# Mutations in a minibinder against spore coat protein Z

A cysteine sits on a helix at one side of the chosen site on spore coat protein Z from Bacillaceae, beside a strand bearing both hydrophobic and charged side chains. A 94-residue minibinder was mutated against this surface. Every structure and binding effect described here was computed, and none was measured.

Target sequence: MSLFNECGKASNHSDNHCNSCICNMLRKLTAGRIVDIILSGEDFTNLVFTCFDSKTCCATFLDETSTFIADCNKIEAIRLVNG

Starting binder: GPSIRAILAALLRANGIDQDPDVLYHFKDDETLILDFPATPGLPGETTIIHAENLPPAPATEAVPGDINARKAQATLELVQRLIERERRLRRAQ

Folding the sequences together gives this model.
């Protein structure tokens, strides 16, 4: 049940440049989780997390029907529902 | 100069956020604030991870002059205040 996480296969041997708290959380986050993020001062809501690539530090999200990719080191805030 | 964490901790205290029973927060590290809103009946809990170092700094003012760490701490405080107000609105809608 982790097919979405396999698109970039999370690595336990992460590079030192993906070590922020947000990057580490994304590394463990289940694909399909709905999140909100703040990036470059702009709030992006109701995104579906799909995968995280530790090699590039890129997190991939779906915004309704569009895909967008963010460098986890640049994400300013991430909000998620517990449980 | 003082760190973002040190300035932000003082700002949160000065604005009474550490005394608000509906707001739980802690610093994960010197750059990261974790803000938790616990679940209530009809409203699931939420967690926000804020990487204060990445926030655009607030504009300089007489109270927060040109120090970059102070302006990032101020921007973080303002975000926290907006998130608290969002949570209050959600709880009222229940």
């Amino acid at each position: 049940m982790s097919l979405f996480n396999e698109c970039g296969k999370a690595s336990n041997h992460s590079d030192n440049h993906c070590n922020s708290c947000i990057c580490n959380m994304l590394r463990k986050l289940t694909a399909g989780r709905i999140v909100d993020i703040i990036l470059s001062g702009e709030d992006f809501t109701n995104l579906v997390f799909t995968c995280f690539d530790s090699k590039t530090c890129c997190a991939t999200f779906l915004d309704e029907t569009s895909t967008f990719i963010a460098d986890c080191n640049k994400i300013e805030a991430i909000r998620l529902v517990n449980g | 100069g003082p760190s973002i964490r040190a300035i932000l901790a003082a700002l949160l205290r000065a604005n009474g956020i550490d005394q608000d029973p509906d707001v739980l927060y802690h610093f994960k590290d010197d750059e990261t604030l974790i803000l938790d809103f616990p679940a209530t009946p009809g409203l699931p809990g939420e967690t926000t991870i804020i990487h204060a170092e990445n926030l655009p700094p607030a504009p300089a003012t007489e109270a927060v002059p040109g120090d970059i760490n102070a302006r990032k701490a101020q921007a973080t405080l303002e975000l926290v205040q907006r998130l608290i107000e969002r949570e209050r609105r959600l709880r009222r809608a229940q």

In the starting model, the binder's third strand paired with the target through backbone hydrogen bonds to Glu76, Ile78 and Leu80, while its second helix reached the target's Ile38 and Arg79. Each mutant was built on the running best and compared with it. All mutated positions belong to the binder.

## Arg86Glu

Arg86, in the second helix, lay against the target's Arg79 despite their like charges. The mutant scored below the starting design. Glu86 formed a salt bridge with Arg79, and the binder's Arg82 gained one with the target's Asp43, so the new contacts did not explain the decline.

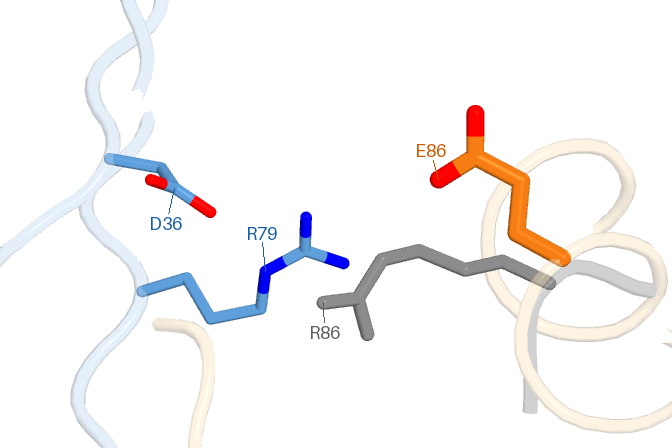
Arg86Glu beside target Asp36 and Arg79, with the old side chain gray, the new one orange and target residues blue. Each close-up shows one of several predicted models, with close polar atoms joined by dashes; the text counts only contacts that most of the models share.

## Asp29Ala + Glu46Gly

Asp29, in a loop, grazed the target's Cys21, while Glu46 in the third strand rested on Arg79 and Val81. The pair was predicted to bind far worse. No reliable bound arrangement emerged. Glycine may have removed packing and loosened the strand, although neither mutation was tested alone.

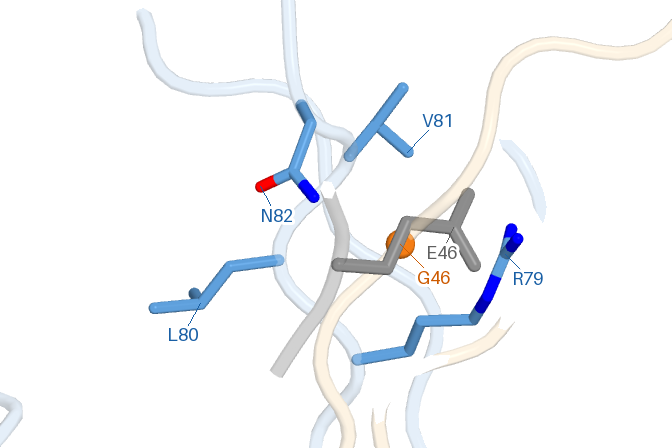
Glu46Gly with target Arg79, Leu80, Val81 and Asn82.

## Leu55Ile + Leu79Gln

The loop residue Leu55 contacted the target's Glu76, and Leu79 in the second helix met Ile38. The modelled interface deteriorated sharply, leaving the binder's placement uncertain. Polar glutamine would be a poor partner for Ile38, but altered branching at position 55 could also have contributed.

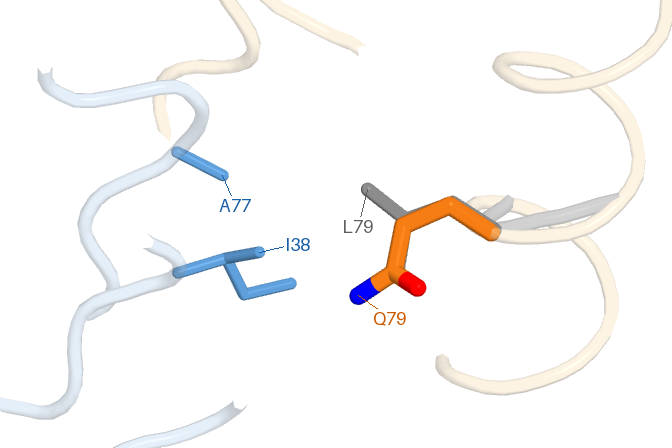
Leu79Gln superimposed on the earlier pose, near target Ile38 and Ala77.

## Glu46Asp

This mutation shortened the strand residue spanning the target's Arg79 and Val81. The mutant was expected to be a weaker binder. Asp46 stayed against Arg79 and formed a salt bridge with it, but no longer reached Val81, and the binder's Arg86 lost its packing on Arg79. Reach apparently mattered more than the added charge pair.

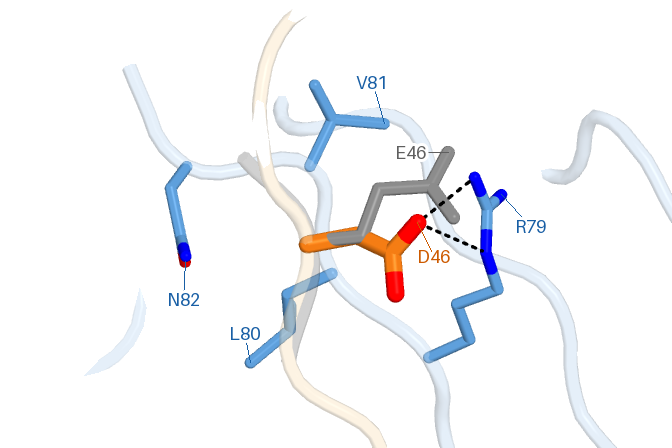
Glu46Asp alongside target Arg79, Leu80, Val81 and Asn82.

## Thr47Tyr

Thr47, in the third strand, shared a backbone hydrogen bond with the target's Leu80 and also bonded to Asn82. Tyrosine scored far below the running best. The complex could not be modelled with confidence, perhaps because the large ring held the strands apart.

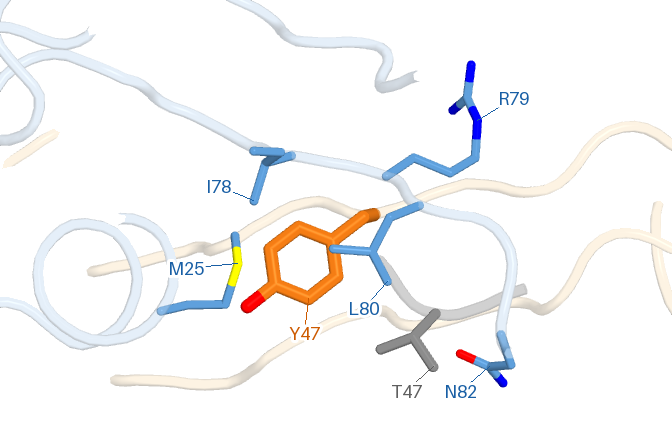
Thr47Tyr overlaid on the earlier pose, with target Met25, Ile78, Arg79, Leu80 and Asn82.

## Asp29Gln + Ile49Trp

Asp29 only brushed the target's Cys21, whereas Ile49 in the third strand nestled among Cys21, Ile22, Met25 and Ile78, bonding to the backbone of the last. Together the mutations were expected to hurt greatly. No dependable pose was found. Tryptophan may have overfilled this hydrophobic pocket, though its effect was not isolated.

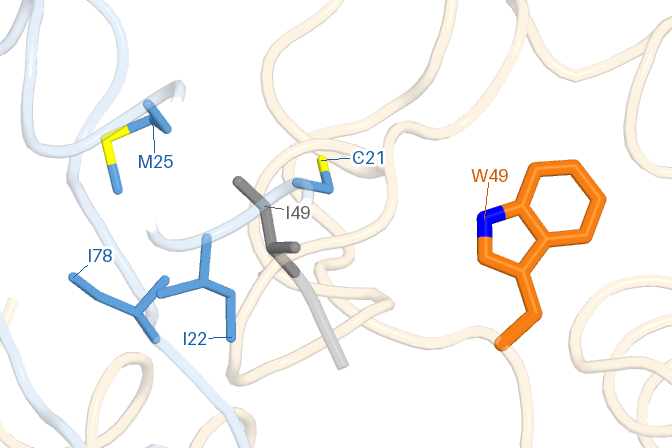
Ile49Trp placed on the earlier pose among target Cys21, Ile22, Met25 and Ile78.

## Lys28Glu

Lys28 leaned on the target's Cys21 from a loop. With its charge reversed, the design was predicted to bind better and became the running best. Glu28 kept the same contact and gained no partner, so any benefit from shedding the positive charge remained conjectural.

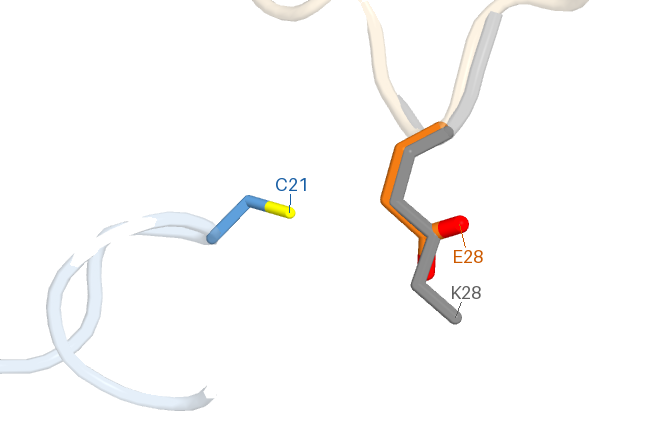
Lys28Glu next to target Cys21, with the old binder superimposed on the new pose.

## Ile49Lys

Lysine replaced the isoleucine lodged among the target's Cys21, Ile22, Met25 and Ile78. The mutant was expected to be a much weaker binder. It had no convincing bound pose, consistent with the cost of burying a charge among nonpolar side chains.

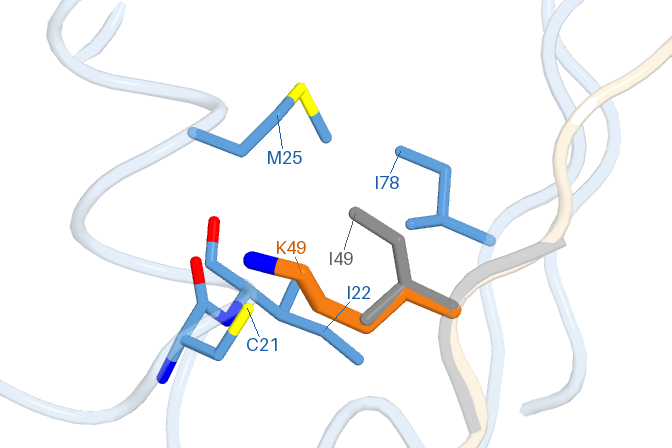
Ile49Lys overlaid on the earlier pose, with target Cys21, Ile22, Met25 and Ile78.

## Leu79Ile + Arg86Tyr

Both positions lay in the second helix, Leu79 against the target's Ile38 and Arg86 against Arg79. This mutant scored far below the running best and could not be placed reliably. A beta-branched residue and an aromatic ring might each have disturbed the helix's fit, but their effects were inseparable.

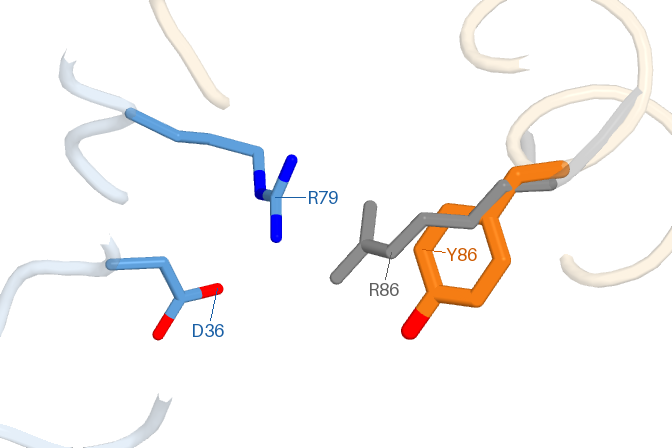
Arg86Tyr set on the earlier pose, near target Asp36 and Arg79.

## Ile49Trp + Asn54Tyr

Ile49 occupied the hydrophobic pocket, while Asn54, in a loop, touched the target's Glu76 and hydrogen-bonded to the backbone of Asn73 and Ile75. Predicted binding was far worse, with no trustworthy arrangement of the chains. Pocket crowding was again plausible, as was the loss of the asparagine's hydrogen bonds.

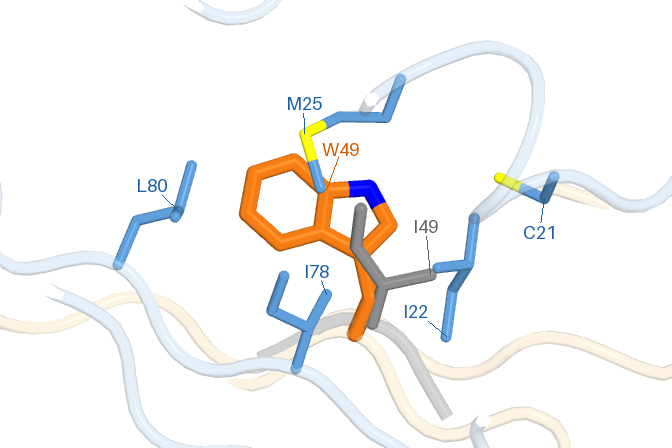
Ile49Trp with target Cys21, Ile22, Met25, Ile78 and Leu80.

## Pro56Phe

The loop residue Pro56 made only glancing contact with the target's Glu76. Phenylalanine caused the modelled interface to deteriorate severely, and the pose became uncertain. So little contact could hardly explain this; proline may instead have shaped the loop carrying the binder's Asn54 and Leu55.

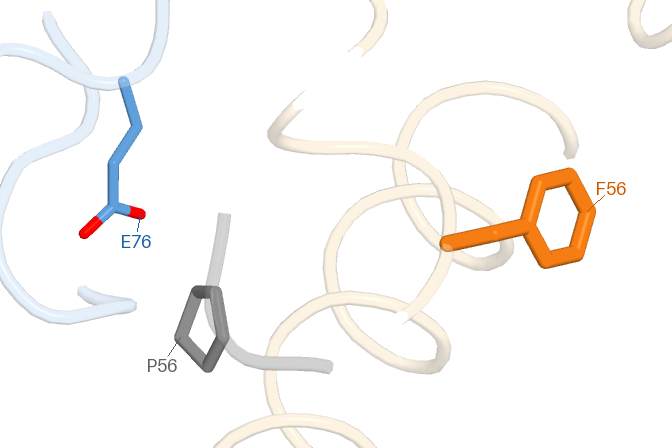
Pro56Phe superimposed on the earlier pose beside target Glu76.

## Thr32Ile

Thr32, in the second strand, rested on the target's Cys21. Isoleucine was expected to hurt considerably. Ile32 still touched Cys21, but the binder's Glu28 and Ile49 no longer did, and its Glu46 came away from Arg79. The larger side chain may have shifted the binder on the target.

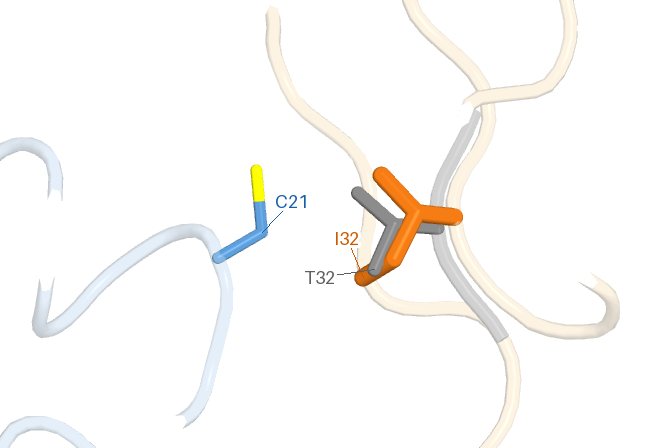
Thr32Ile next to target Cys21.

## Ala6Glu + Glu28Pro

Ala6, in the first helix, had no persistent target contact, and Glu28 lay against the target's Cys21. The mutant scored above the running best, and both mutations were carried forward. Pro28 touched Cys21, Glu6 found no steady partner, and the binder's Glu46 lost its packing on Arg79. These contacts did not account for the gain. Proline may have stiffened the loop, but neither mutation could be credited alone.

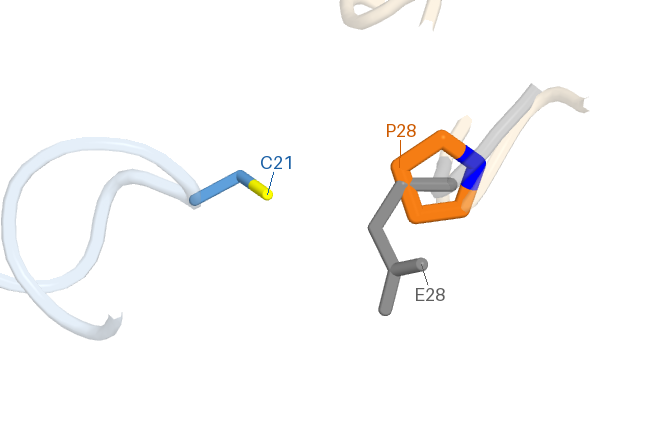
Glu28Pro beside target Cys21.

## Thr32Ile + Ile49Arg

Thr32 and Ile49 both contacted the target's Cys21, with Ile49 also meeting Ile22, Met25 and Ile78. The combination was predicted to bind much worse and yielded no credible pose. Thr32Ile had already been unfavorable alone, and arginine probably added the burden of a charge in the pocket.

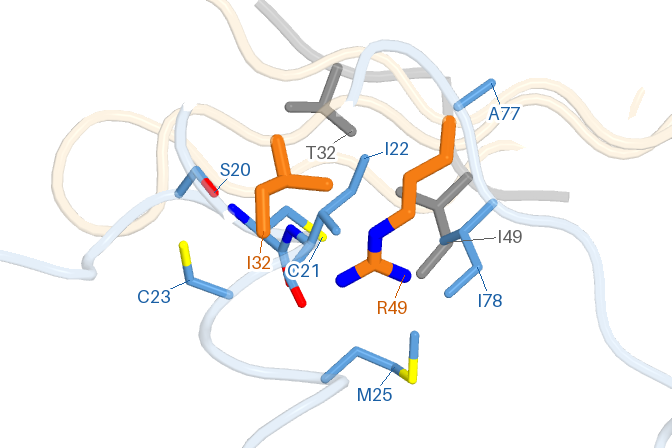
Thr32Ile + Ile49Arg overlaid on the earlier pose, with target Ser20, Cys21, Ile22, Cys23, Met25, Ala77 and Ile78.

## Thr48Val

Thr48, in the third strand, lay along the target's Arg79. With valine the modelled interface improved, making this mutant the running best. Val48 retained the contact, although the binder's Ile49 slipped off Cys21. Exchanging a hydroxyl for a methyl preserved the strand-favoring branched shape and probably suited the aliphatic stem of Arg79.

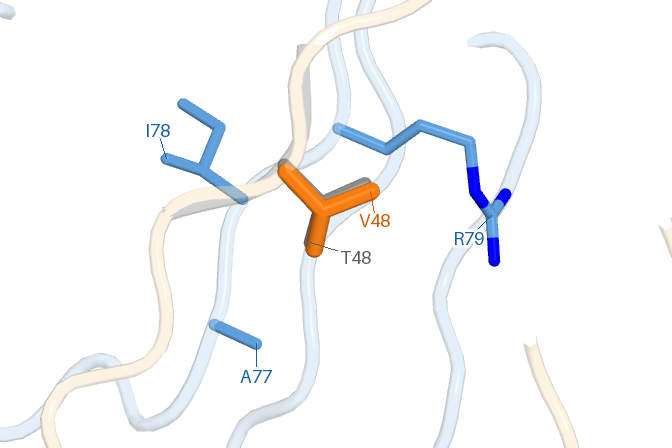
Thr48Val with target Ala77, Ile78 and Arg79.

## Ile34Gln

Ile34, in the second strand, just skimmed the target's Cys21. The glutamine mutant was expected to be a weaker binder and was not kept. Gln34 made no lasting target contact, while the binder's Ile49 regained Cys21 but lost its packing on Ile78. Ile34 may have helped position the pocket-filling side chain.

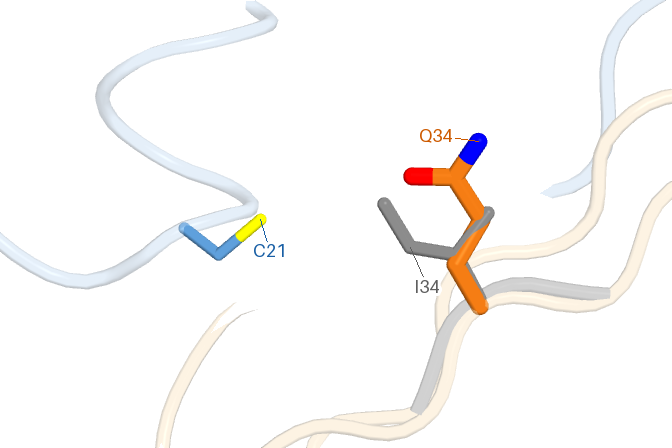
Ile34Gln near target Cys21.

## The resulting design and the target's preferences

The best design overall carried Ala6Glu + Lys28Pro + Thr48Val. It scored far above the starting binder, and its interface was predicted with confidence.

Final binder: GPSIREILAALLRANGIDQDPDVLYHFPDDETLILDFPATPGLPGETVIIHAENLPPAPATEAVPGDINARKAQATLELVQRLIERERRLRRAQ

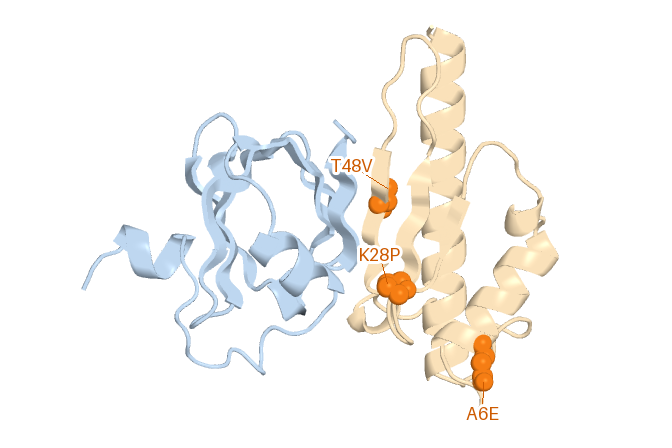
The final complex, with the target pale blue, the binder pale orange and side chains differing from the start as orange spheres.

The predictions favored a binder strand paired along the target from Glu76 to Leu80. On that strand, they preferred isoleucine at position 49 for the pocket of target Ile22, Met25 and Ile78, valine at 48 against Arg79, compact threonine at 47, and a glutamate at 46 long enough to reach Val81.

Around the strand, the models favored the binder's small Thr32 beside the target's Cys21, hydrophobic Ile34 and loop-constraining Pro56. At position 28, glutamate outscored lysine, and proline did better still in company with Glu6. The binder's Asn54, Leu55 and Leu79 supplied hydrogen bonds and packing, although they were changed only in double mutants.

The computed results argued against charge at position 49, bulky rings on the pairing strand and enlargement of position 32. They also cautioned against adding salt bridges to the target's Arg79 for their own sake, since both mutants that made one scored lower, and the binder's Arg86 outscored glutamate despite its like charge.